# An antibody Fv against Bacillus serine acetyltransferase

The target was serine acetyltransferase from Bacillus, possibly just one domain of it. All structures and binding outcomes here were predicted by computer, and none was measured.

Target sequence: MNIGQNHSEKDVPTIGDHVWVGPGAKLFGDIYIANHISIGANAVVNRSFHEEQIVIAGVPAQGKRKKSPFFMKAPDKKE

Starting design: VH: DVQLQESGPSLVKPSQTLSLTCSVTGDSITSGQWSWIRKFPGNRLEYMGFVNRSGKTYYNPSLKSRISITRDTSKNQYYLDLNSVTTEDTATYYCANRGLSYWGQGTLVTVSA VL: DIVLTQSPATLSVTPGNSVSLSCRASQSIGGEVHWYQQKSHESPRLLIKYANELESGIPSRFSGSGSGTDFTLSINSVETEDFGMYFCQQPRSKFFTFGGGTKLEIK

Folding the sequences together gives this model.
């Protein structure tokens, strides 16, 4: 299954692999949802979430972790 | 810590394929998401596409399916192929992570006969 | 596509003075704008994330503000090293877009 392949259609969300979508969640627009994200029930997702393995929830959806999910290097920071 | 460096030819003829390599050091390529961006003469920037951590690729529709991004995890490199180039593809090409916090130095590619 | 319009195209300033650079989005993007500096022959450098979050290592004379459609990058007491191009960028959509840039030059 290739959700999130190169998609030429406008205003259609691209959902990465292993994303859990809670009941009643709504996704809008030309956005990207990174792999391994969990979307809470009834969440309204109107922006991209680039960081993997986070929980997003609420109206509008917010991440439950960092405000800045753009660093792909976050796993490489000293633990 | 993470460093990116573009390499490839600086001159490409129209109708050919523009092929570039980004070498990544300081992190495993499978630990990140990686982008190609280009800057045209006149300072217009265009986000071309990216590859995610599982190797799946996403391309800007503005490139009309001429783009291919691949990676070689054993060499810690990822690649841009842009098919059927014209002089309008003349630009400085950058590799960068998805969050655009790490950029290569950029490489100017001129498309001319 | 989300279009980002930067103004002015060129801003001339004497070192020591303060400036503000504008970025306007074609639709509301919340606080989702990043700012970059690019000096001649260099790659872009991330300055500000999410409208107002200063990147580590960036001097505190840089700051950002705004939400919705109108965003501002401010530089208090411009130094000679600050001259160059400044771009805004939105990460809200799957494929990012950039403003056309503001050139900051010495008066």

Numbering runs sequentially along each chain. Antibody residues are marked VH or VL, and unmarked residues belong to the target.

The starting Fv sat mainly on target loops. VH Phe50, VH Tyr58 and VL Lys94 packed around Tyr32, while VH Gln33, VH Arg98, VL Pro91 and VL Phe96 met His50. Salt bridges included VH Arg53 to Glu52, VL Glu32 to Arg47 and VL Lys94 to Asp30. Each mutant was compared with the parent sequence, meaning the best design so far.

## 1. VH Ser54Arg + VH Arg98Phe

With VH Ser54Arg + VH Arg98Phe, the predicted complex was far weaker. The original side chains had hydrogen-bonded to Asn35 and His50, respectively. The mutant could not be placed reliably, so its contacts offered no explanation.

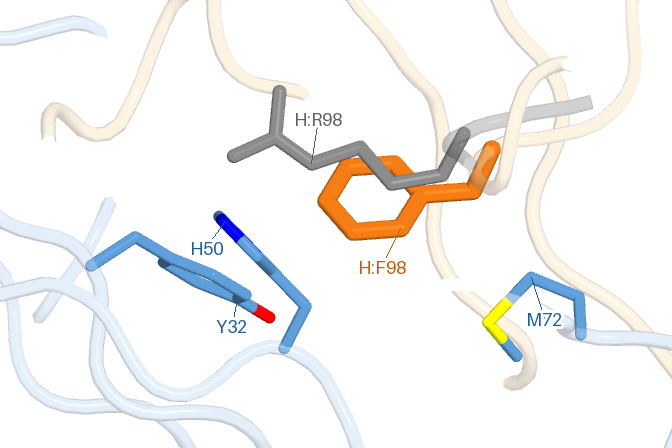
VH Arg98Phe, overlaid on the parent's pose near Tyr32 and His50, with the old side chain gray, the new one orange and target residues blue. Dashes in these pictures mark polar contacts in a single prediction; only those that persist from model to model count as bonds in the text.

## 2. VH Tyr59His

In the VH Tyr59His mutant, predicted recognition roughly equalled the parent's. The pose shifted, but neither ring made lasting contact with the target, which probably explains the tolerance.

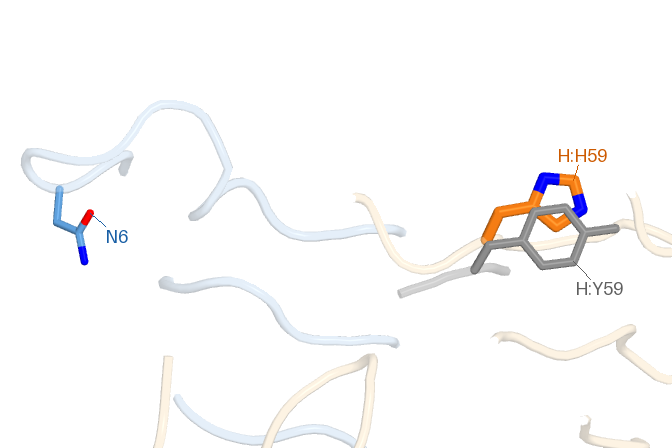
VH Tyr59His near Asn6.

## 3. VH Gln33Arg + VL Ser93Gly

Introducing VH Gln33Arg + VL Ser93Gly greatly weakened modelled binding. VH Gln33 had hydrogen-bonded to the His50 backbone, while VL Ser93 only grazed the target. No convincing pose emerged. Arginine may have crowded the site, or glycine loosened CDR-L3.

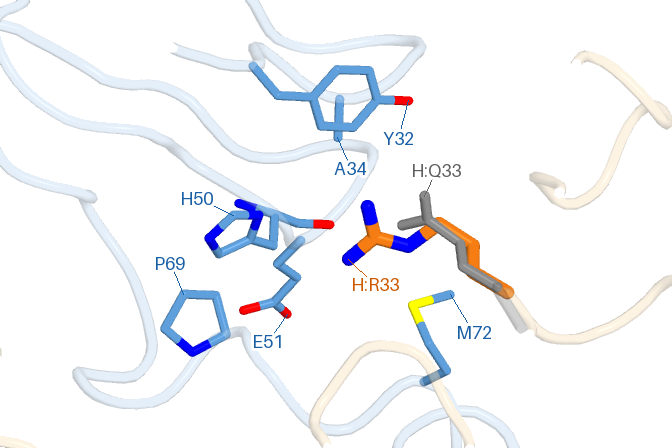
VH Gln33Arg, overlaid on the parent's pose near Tyr32 and His50.

## 4. VH Ser31Asn + VH Arg53Tyr

Much weaker binding was computed for VH Ser31Asn + VH Arg53Tyr. VH Ser31 had merely brushed Asp76, whereas VH Arg53 had paired with Glu52. Tyrosine is bulky and uncharged, but with two changes and no dependable pose, the cause stayed open.

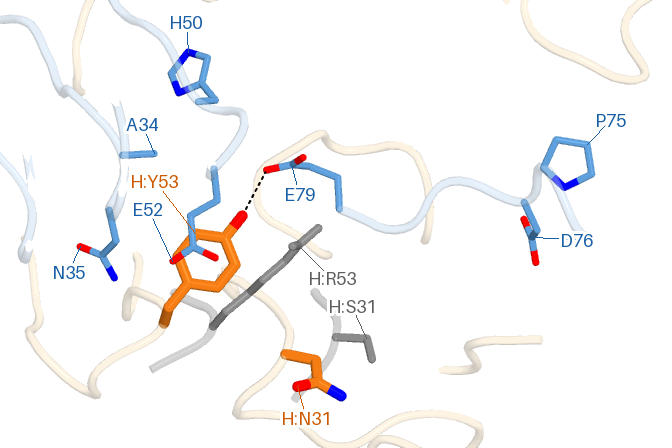
VH Ser31Asn + VH Arg53Tyr near Asn35, Glu52 and Asp76.

## 5. VH Arg53Asp + VL Tyr50Phe

For VH Arg53Asp + VL Tyr50Phe, predicted binding persisted about unchanged. In a shifted pose, the aspartate hydrogen-bonded to Asn35, despite lying near the like-charged Glu52. VL position 50 remained peripheral. The salt bridge to Glu52 therefore seemed dispensable.

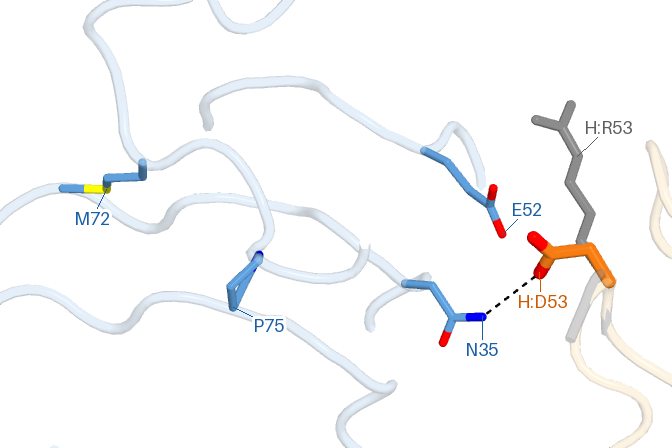
VH Arg53Asp near Asn35 and Glu52.

## 6. VH Arg98His

With VH Arg98His, the predicted complex was tighter. Histidine kept the hydrogen bond to His50 and also packed against it. The pose shifted, and VH Gln33 gained a hydrogen bond to Tyr32 and contact with Glu52. A compact ring able to both bond and pack apparently suited this spot. The mutant became the parent sequence.

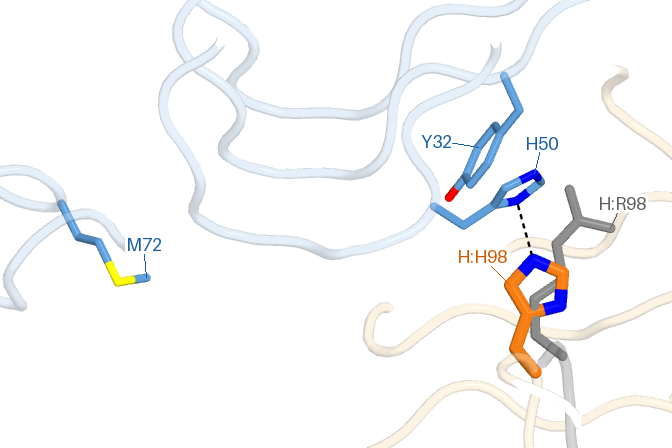
VH Arg98His near Tyr32 and His50.

## 7. VL Lys94Gly

In the VL Lys94Gly mutant, modelled recognition was poorer. Lysine had hydrogen-bonded to Thr14, paired with Asp30 and lain along Asp30, Ile31 and Tyr32. Glycine retained only a backbone bond to Asp30. The Fv shifted and found contacts elsewhere, but VH Gln33 lost its hold, suggesting that a side chain at VL 94 helped anchor the pose.

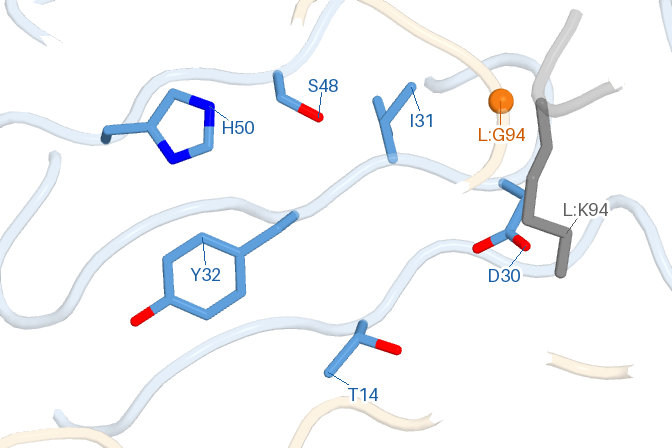
VL Lys94Gly near Thr14, Asp30 and Tyr32.

## 8. VH Phe50Tyr + VL Phe96Ser

Introducing VH Phe50Tyr + VL Phe96Ser sharply weakened predicted binding, leaving no trustworthy pose. The two phenylalanines had rested against Tyr32 and His50, respectively. Either the added hydroxyl or the missing ring could have disrupted that packing.

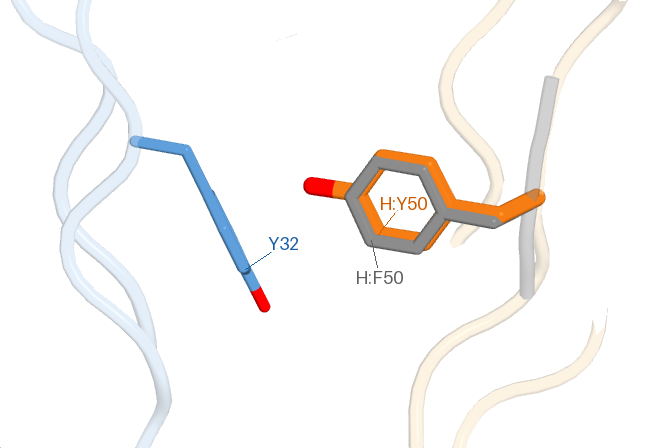
VH Phe50Tyr, overlaid on the parent's pose beside Tyr32.

## 9. VL Ser93Ala

Essentially unaltered binding was computed for VL Ser93Ala. This position hydrogen-bonded to Ser48 and His50 through its backbone, which alanine could do equally well.

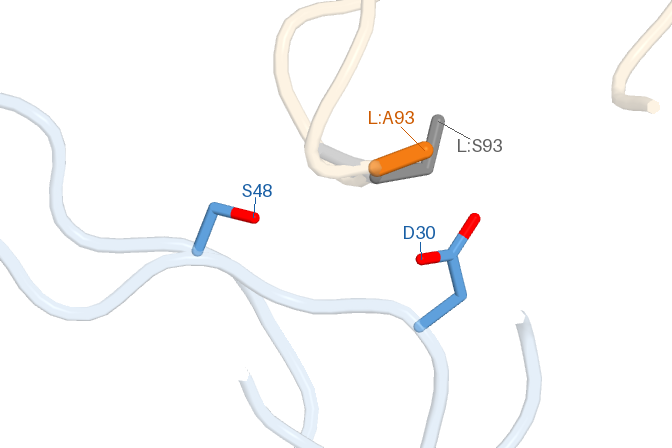
VL Ser93Ala near Asp30 and Ser48.

## 10. VH Tyr58Trp + VH His98Asn

For VH Tyr58Trp + VH His98Asn, predicted binding deteriorated markedly. Tryptophan still packed on Thr14 and Tyr32. Asparagine kept the hydrogen bond to His50 but lost the packing, and the shifted pose separated VH Gln33 from Glu52. Losing the histidine ring plausibly mattered, though the larger tryptophan may also have contributed.

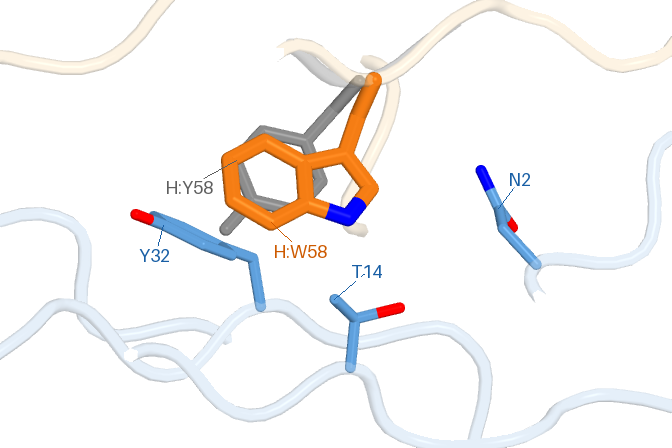
VH Tyr58Trp near Thr14 and Tyr32, with the parent overlaid on the new pose.

## 11. VL Glu32Asp + VL Tyr50Asn

With VL Glu32Asp + VL Tyr50Asn, the modelled complex was tighter. The shorter acid preserved the salt bridge and packing with Arg47, and neither residue at VL 50 engaged the target steadily. The contacts did not explain the gain. Both mutations entered the parent sequence.

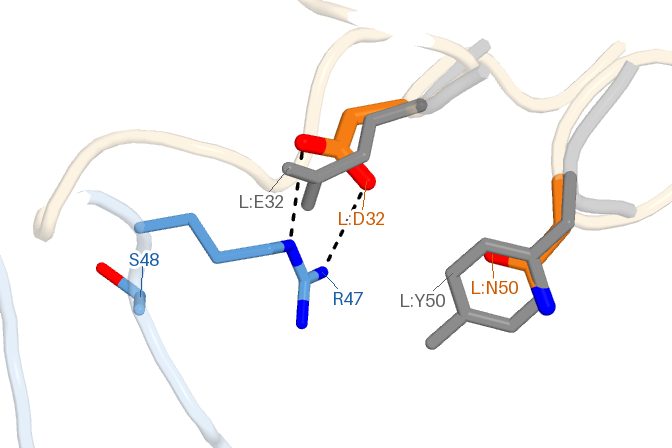
VL Glu32Asp + VL Tyr50Asn near Arg47 and Ser48.

## 12. VH Arg53Ser + VL Pro91His

In the VH Arg53Ser + VL Pro91His mutant, predicted recognition improved. Serine exchanged the salt bridge for hydrogen bonds to Asn35 and Glu52. Histidine kept the backbone bond to His50 and added a hydrogen bond to Arg47, while VH Lys56 gained a salt bridge with Asp17. This richer polar network probably helped, though neither mutation could be credited alone. Both were carried forward.

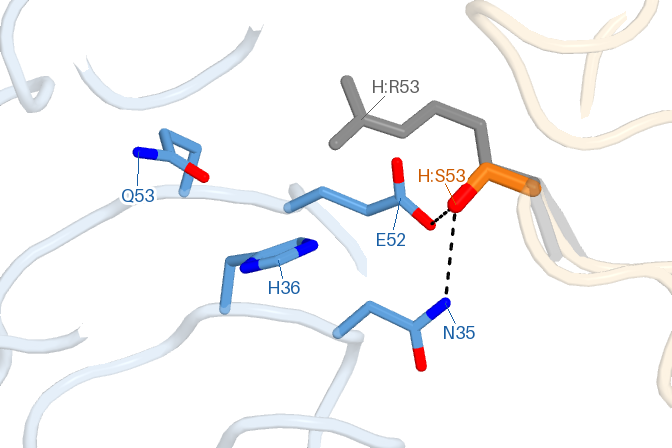
VH Arg53Ser near Asn35 and Glu52.

## 13. VH Gln33His + VH Tyr58Gln

Introducing VH Gln33His + VH Tyr58Gln weakened modelled binding. Histidine still met Tyr32 and Glu52 but lost the bond to the His50 backbone. Glutamine at VH 58 touched Thr14 but no longer covered Tyr32. Either loss may have outweighed the contacts gained elsewhere.

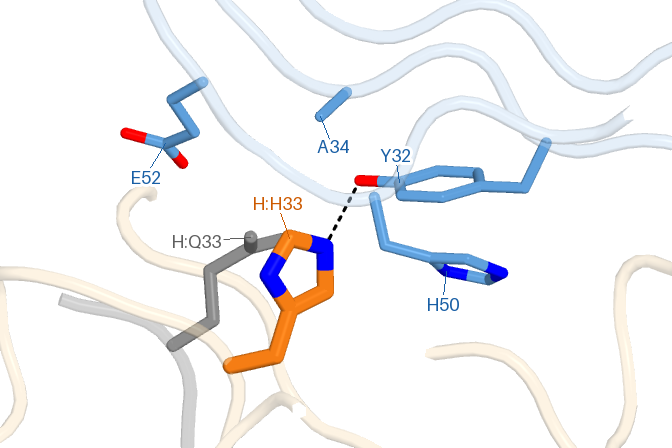
VH Gln33His near Tyr32, His50 and Glu52.

## 14. VH Asn52Asp + VH His98Phe

Far weaker binding was computed for VH Asn52Asp + VH His98Phe. Aspartate kept the bond to Asn35 but brought negative charge to an acidic region. Phenylalanine packed on Tyr32 and His50 yet could not hydrogen-bond. VH Ser54 and VL His91 also lost bonds. The result fitted a need for polarity at VH 98, without isolating it.

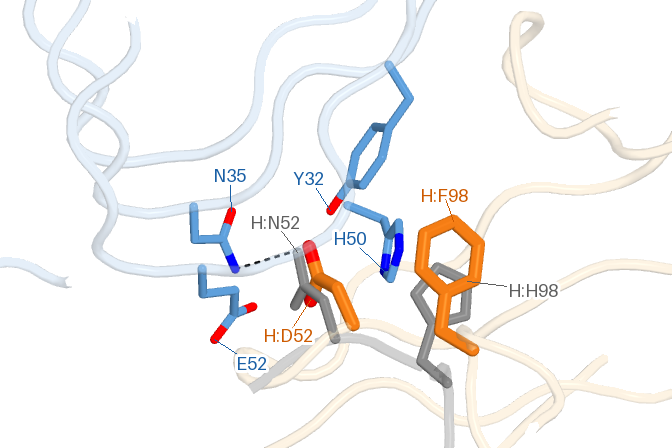
VH Asn52Asp + VH His98Phe near Tyr32, Asn35 and His50.

## 15. VL Ser93His

For VL Ser93His, predicted binding stayed about the same. The backbone bonds to Ser48 and His50 survived. Histidine packed on Asp30 while VL Lys94 stopped doing so, apparently an even trade.

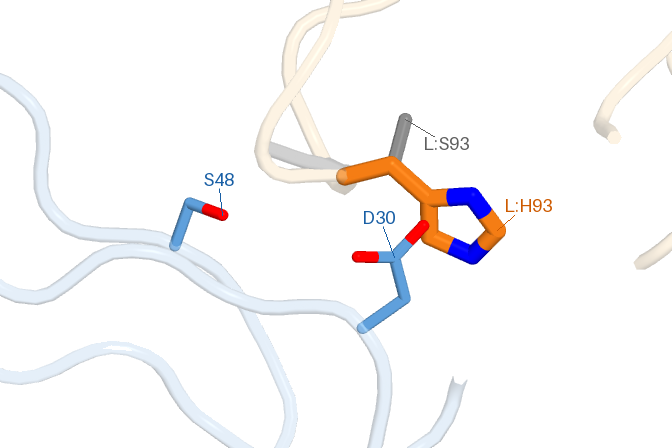
VL Ser93His near Asp30 and Ser48.

## 16. VH Ser54Lys + VL Phe96Leu

With VH Ser54Lys + VL Phe96Leu, the predicted complex was weaker. Serine had hydrogen-bonded to Asp17 and Asn35, whereas lysine only skimmed the surface despite nearby acids. Leucine scarcely reached His50, and VH Asn52 lost its bond to Asn35. Both replacements seemed to fit less closely.

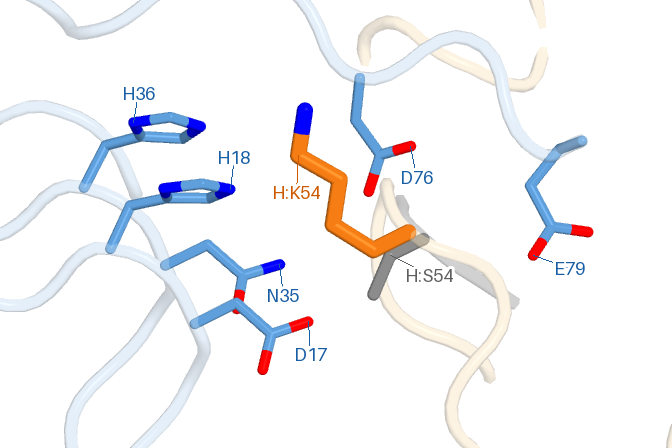
VH Ser54Lys near Asp17 and Asn35.

## 17. VH Asn52Trp

In the VH Asn52Trp mutant, modelled recognition was far poorer. Tryptophan packed on Thr14, Gly16 and Tyr32 and hydrogen-bonded to Tyr32, but gave up the bond to Asn35. VH Ser53 lost a bond to Glu52, VH Ser54 lost one to Asn35, and VH Tyr58 came off Tyr32. The large ring probably gained its contacts at its neighbors' expense.

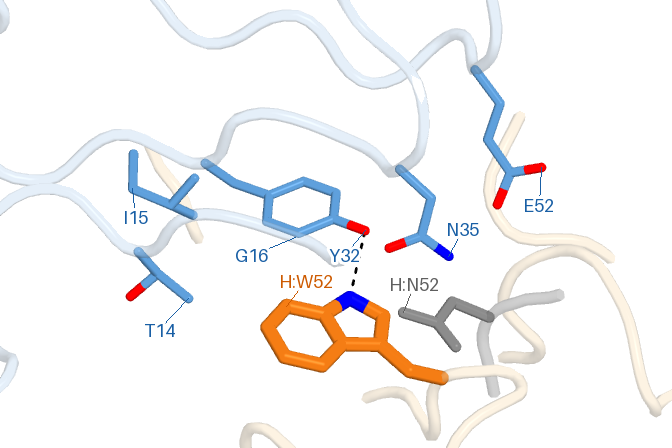
VH Asn52Trp near Thr14, Tyr32 and Asn35.

## 18. VL Ser93His + VL Lys94Thr

Introducing VL Ser93His + VL Lys94Thr left predicted binding essentially unchanged. Histidine again packed on Asp30. Threonine gave up Thr14 but hydrogen-bonded to Asp30 and the backbone of Ile31 and Tyr32, while still packing on Tyr32. Unlike glycine, a short polar side chain could apparently stand in for lysine, at least in this pairing.

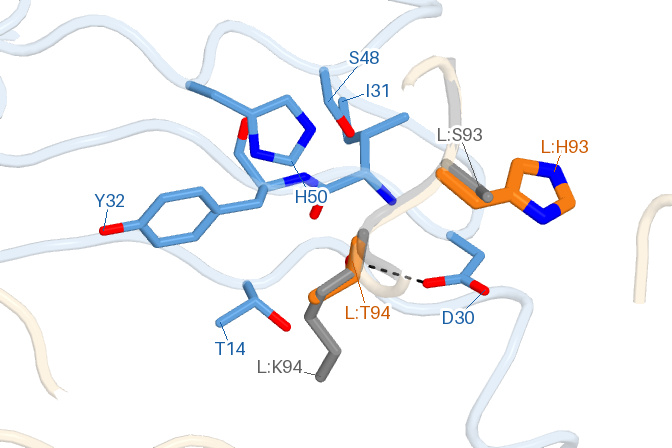
VL Ser93His + VL Lys94Thr near Asp30, Ile31 and Tyr32.

## What this target wants from a binder

The best design was mutant 12, carrying VH Arg53Ser + VH Arg98His + VL Glu32Asp + VL Tyr50Asn + VL Pro91His. It had a confidently modelled interface and far better predicted binding than the start.

Final design: VH: DVQLQESGPSLVKPSQTLSLTCSVTGDSITSGQWSWIRKFPGNRLEYMGFVNSSGKTYYNPSLKSRISITRDTSKNQYYLDLNSVTTEDTATYYCANHGLSYWGQGTLVTVSA VL: DIVLTQSPATLSVTPGNSVSLSCRASQSIGGDVHWYQQKSHESPRLLIKNANELESGIPSRFSGSGSGTDFTLSINSVETEDFGMYFCQQHRSKFFTFGGGTKLEIK

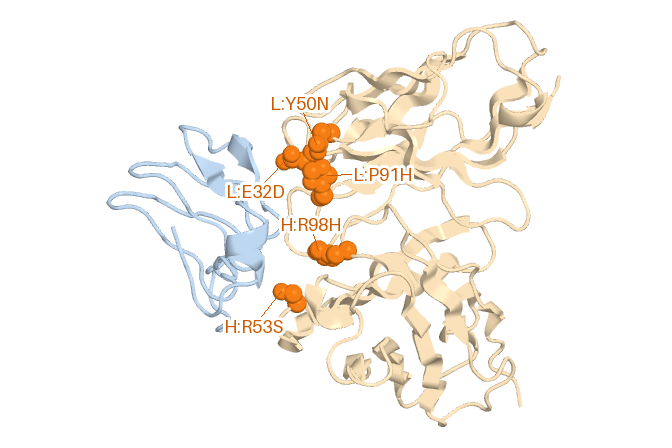
The final complex, with the target pale blue, the Fv pale orange and the mutated side chains as orange spheres.

The predictions favored surrounding Tyr32 and His50 with both rings and hydrogen bonds. Histidine at VH 98 supplied both and was the only single mutation to improve modelled binding. VH Gln33 linked the two target residues, and VH Phe50, VH Tyr58 and VL Phe96 provided packing, although these four were changed only in double mutants.

Around Asp17, Asn35 and Glu52, the predictions favored small polar side chains at VH 52 to 54, with VH Lys56 pairing with Asp17. Arg47 was met by an acid at VL 32 and histidine at VL 91. VL 92 and VL 93 held the Ser48 region largely through their backbones, and VL 93 accepted serine, alanine or histidine. VL 94 appeared to need a side chain that could both bond and pack, such as lysine or threonine.

The predictions argued against tryptophan at VH 52 and glycine at VL 94. Less certainly, since the evidence came from double mutants, they disfavored long basic side chains at VH 33 or VH 54, losing the ring at VL 96, and giving up either packing or hydrogen bonding at VH 98.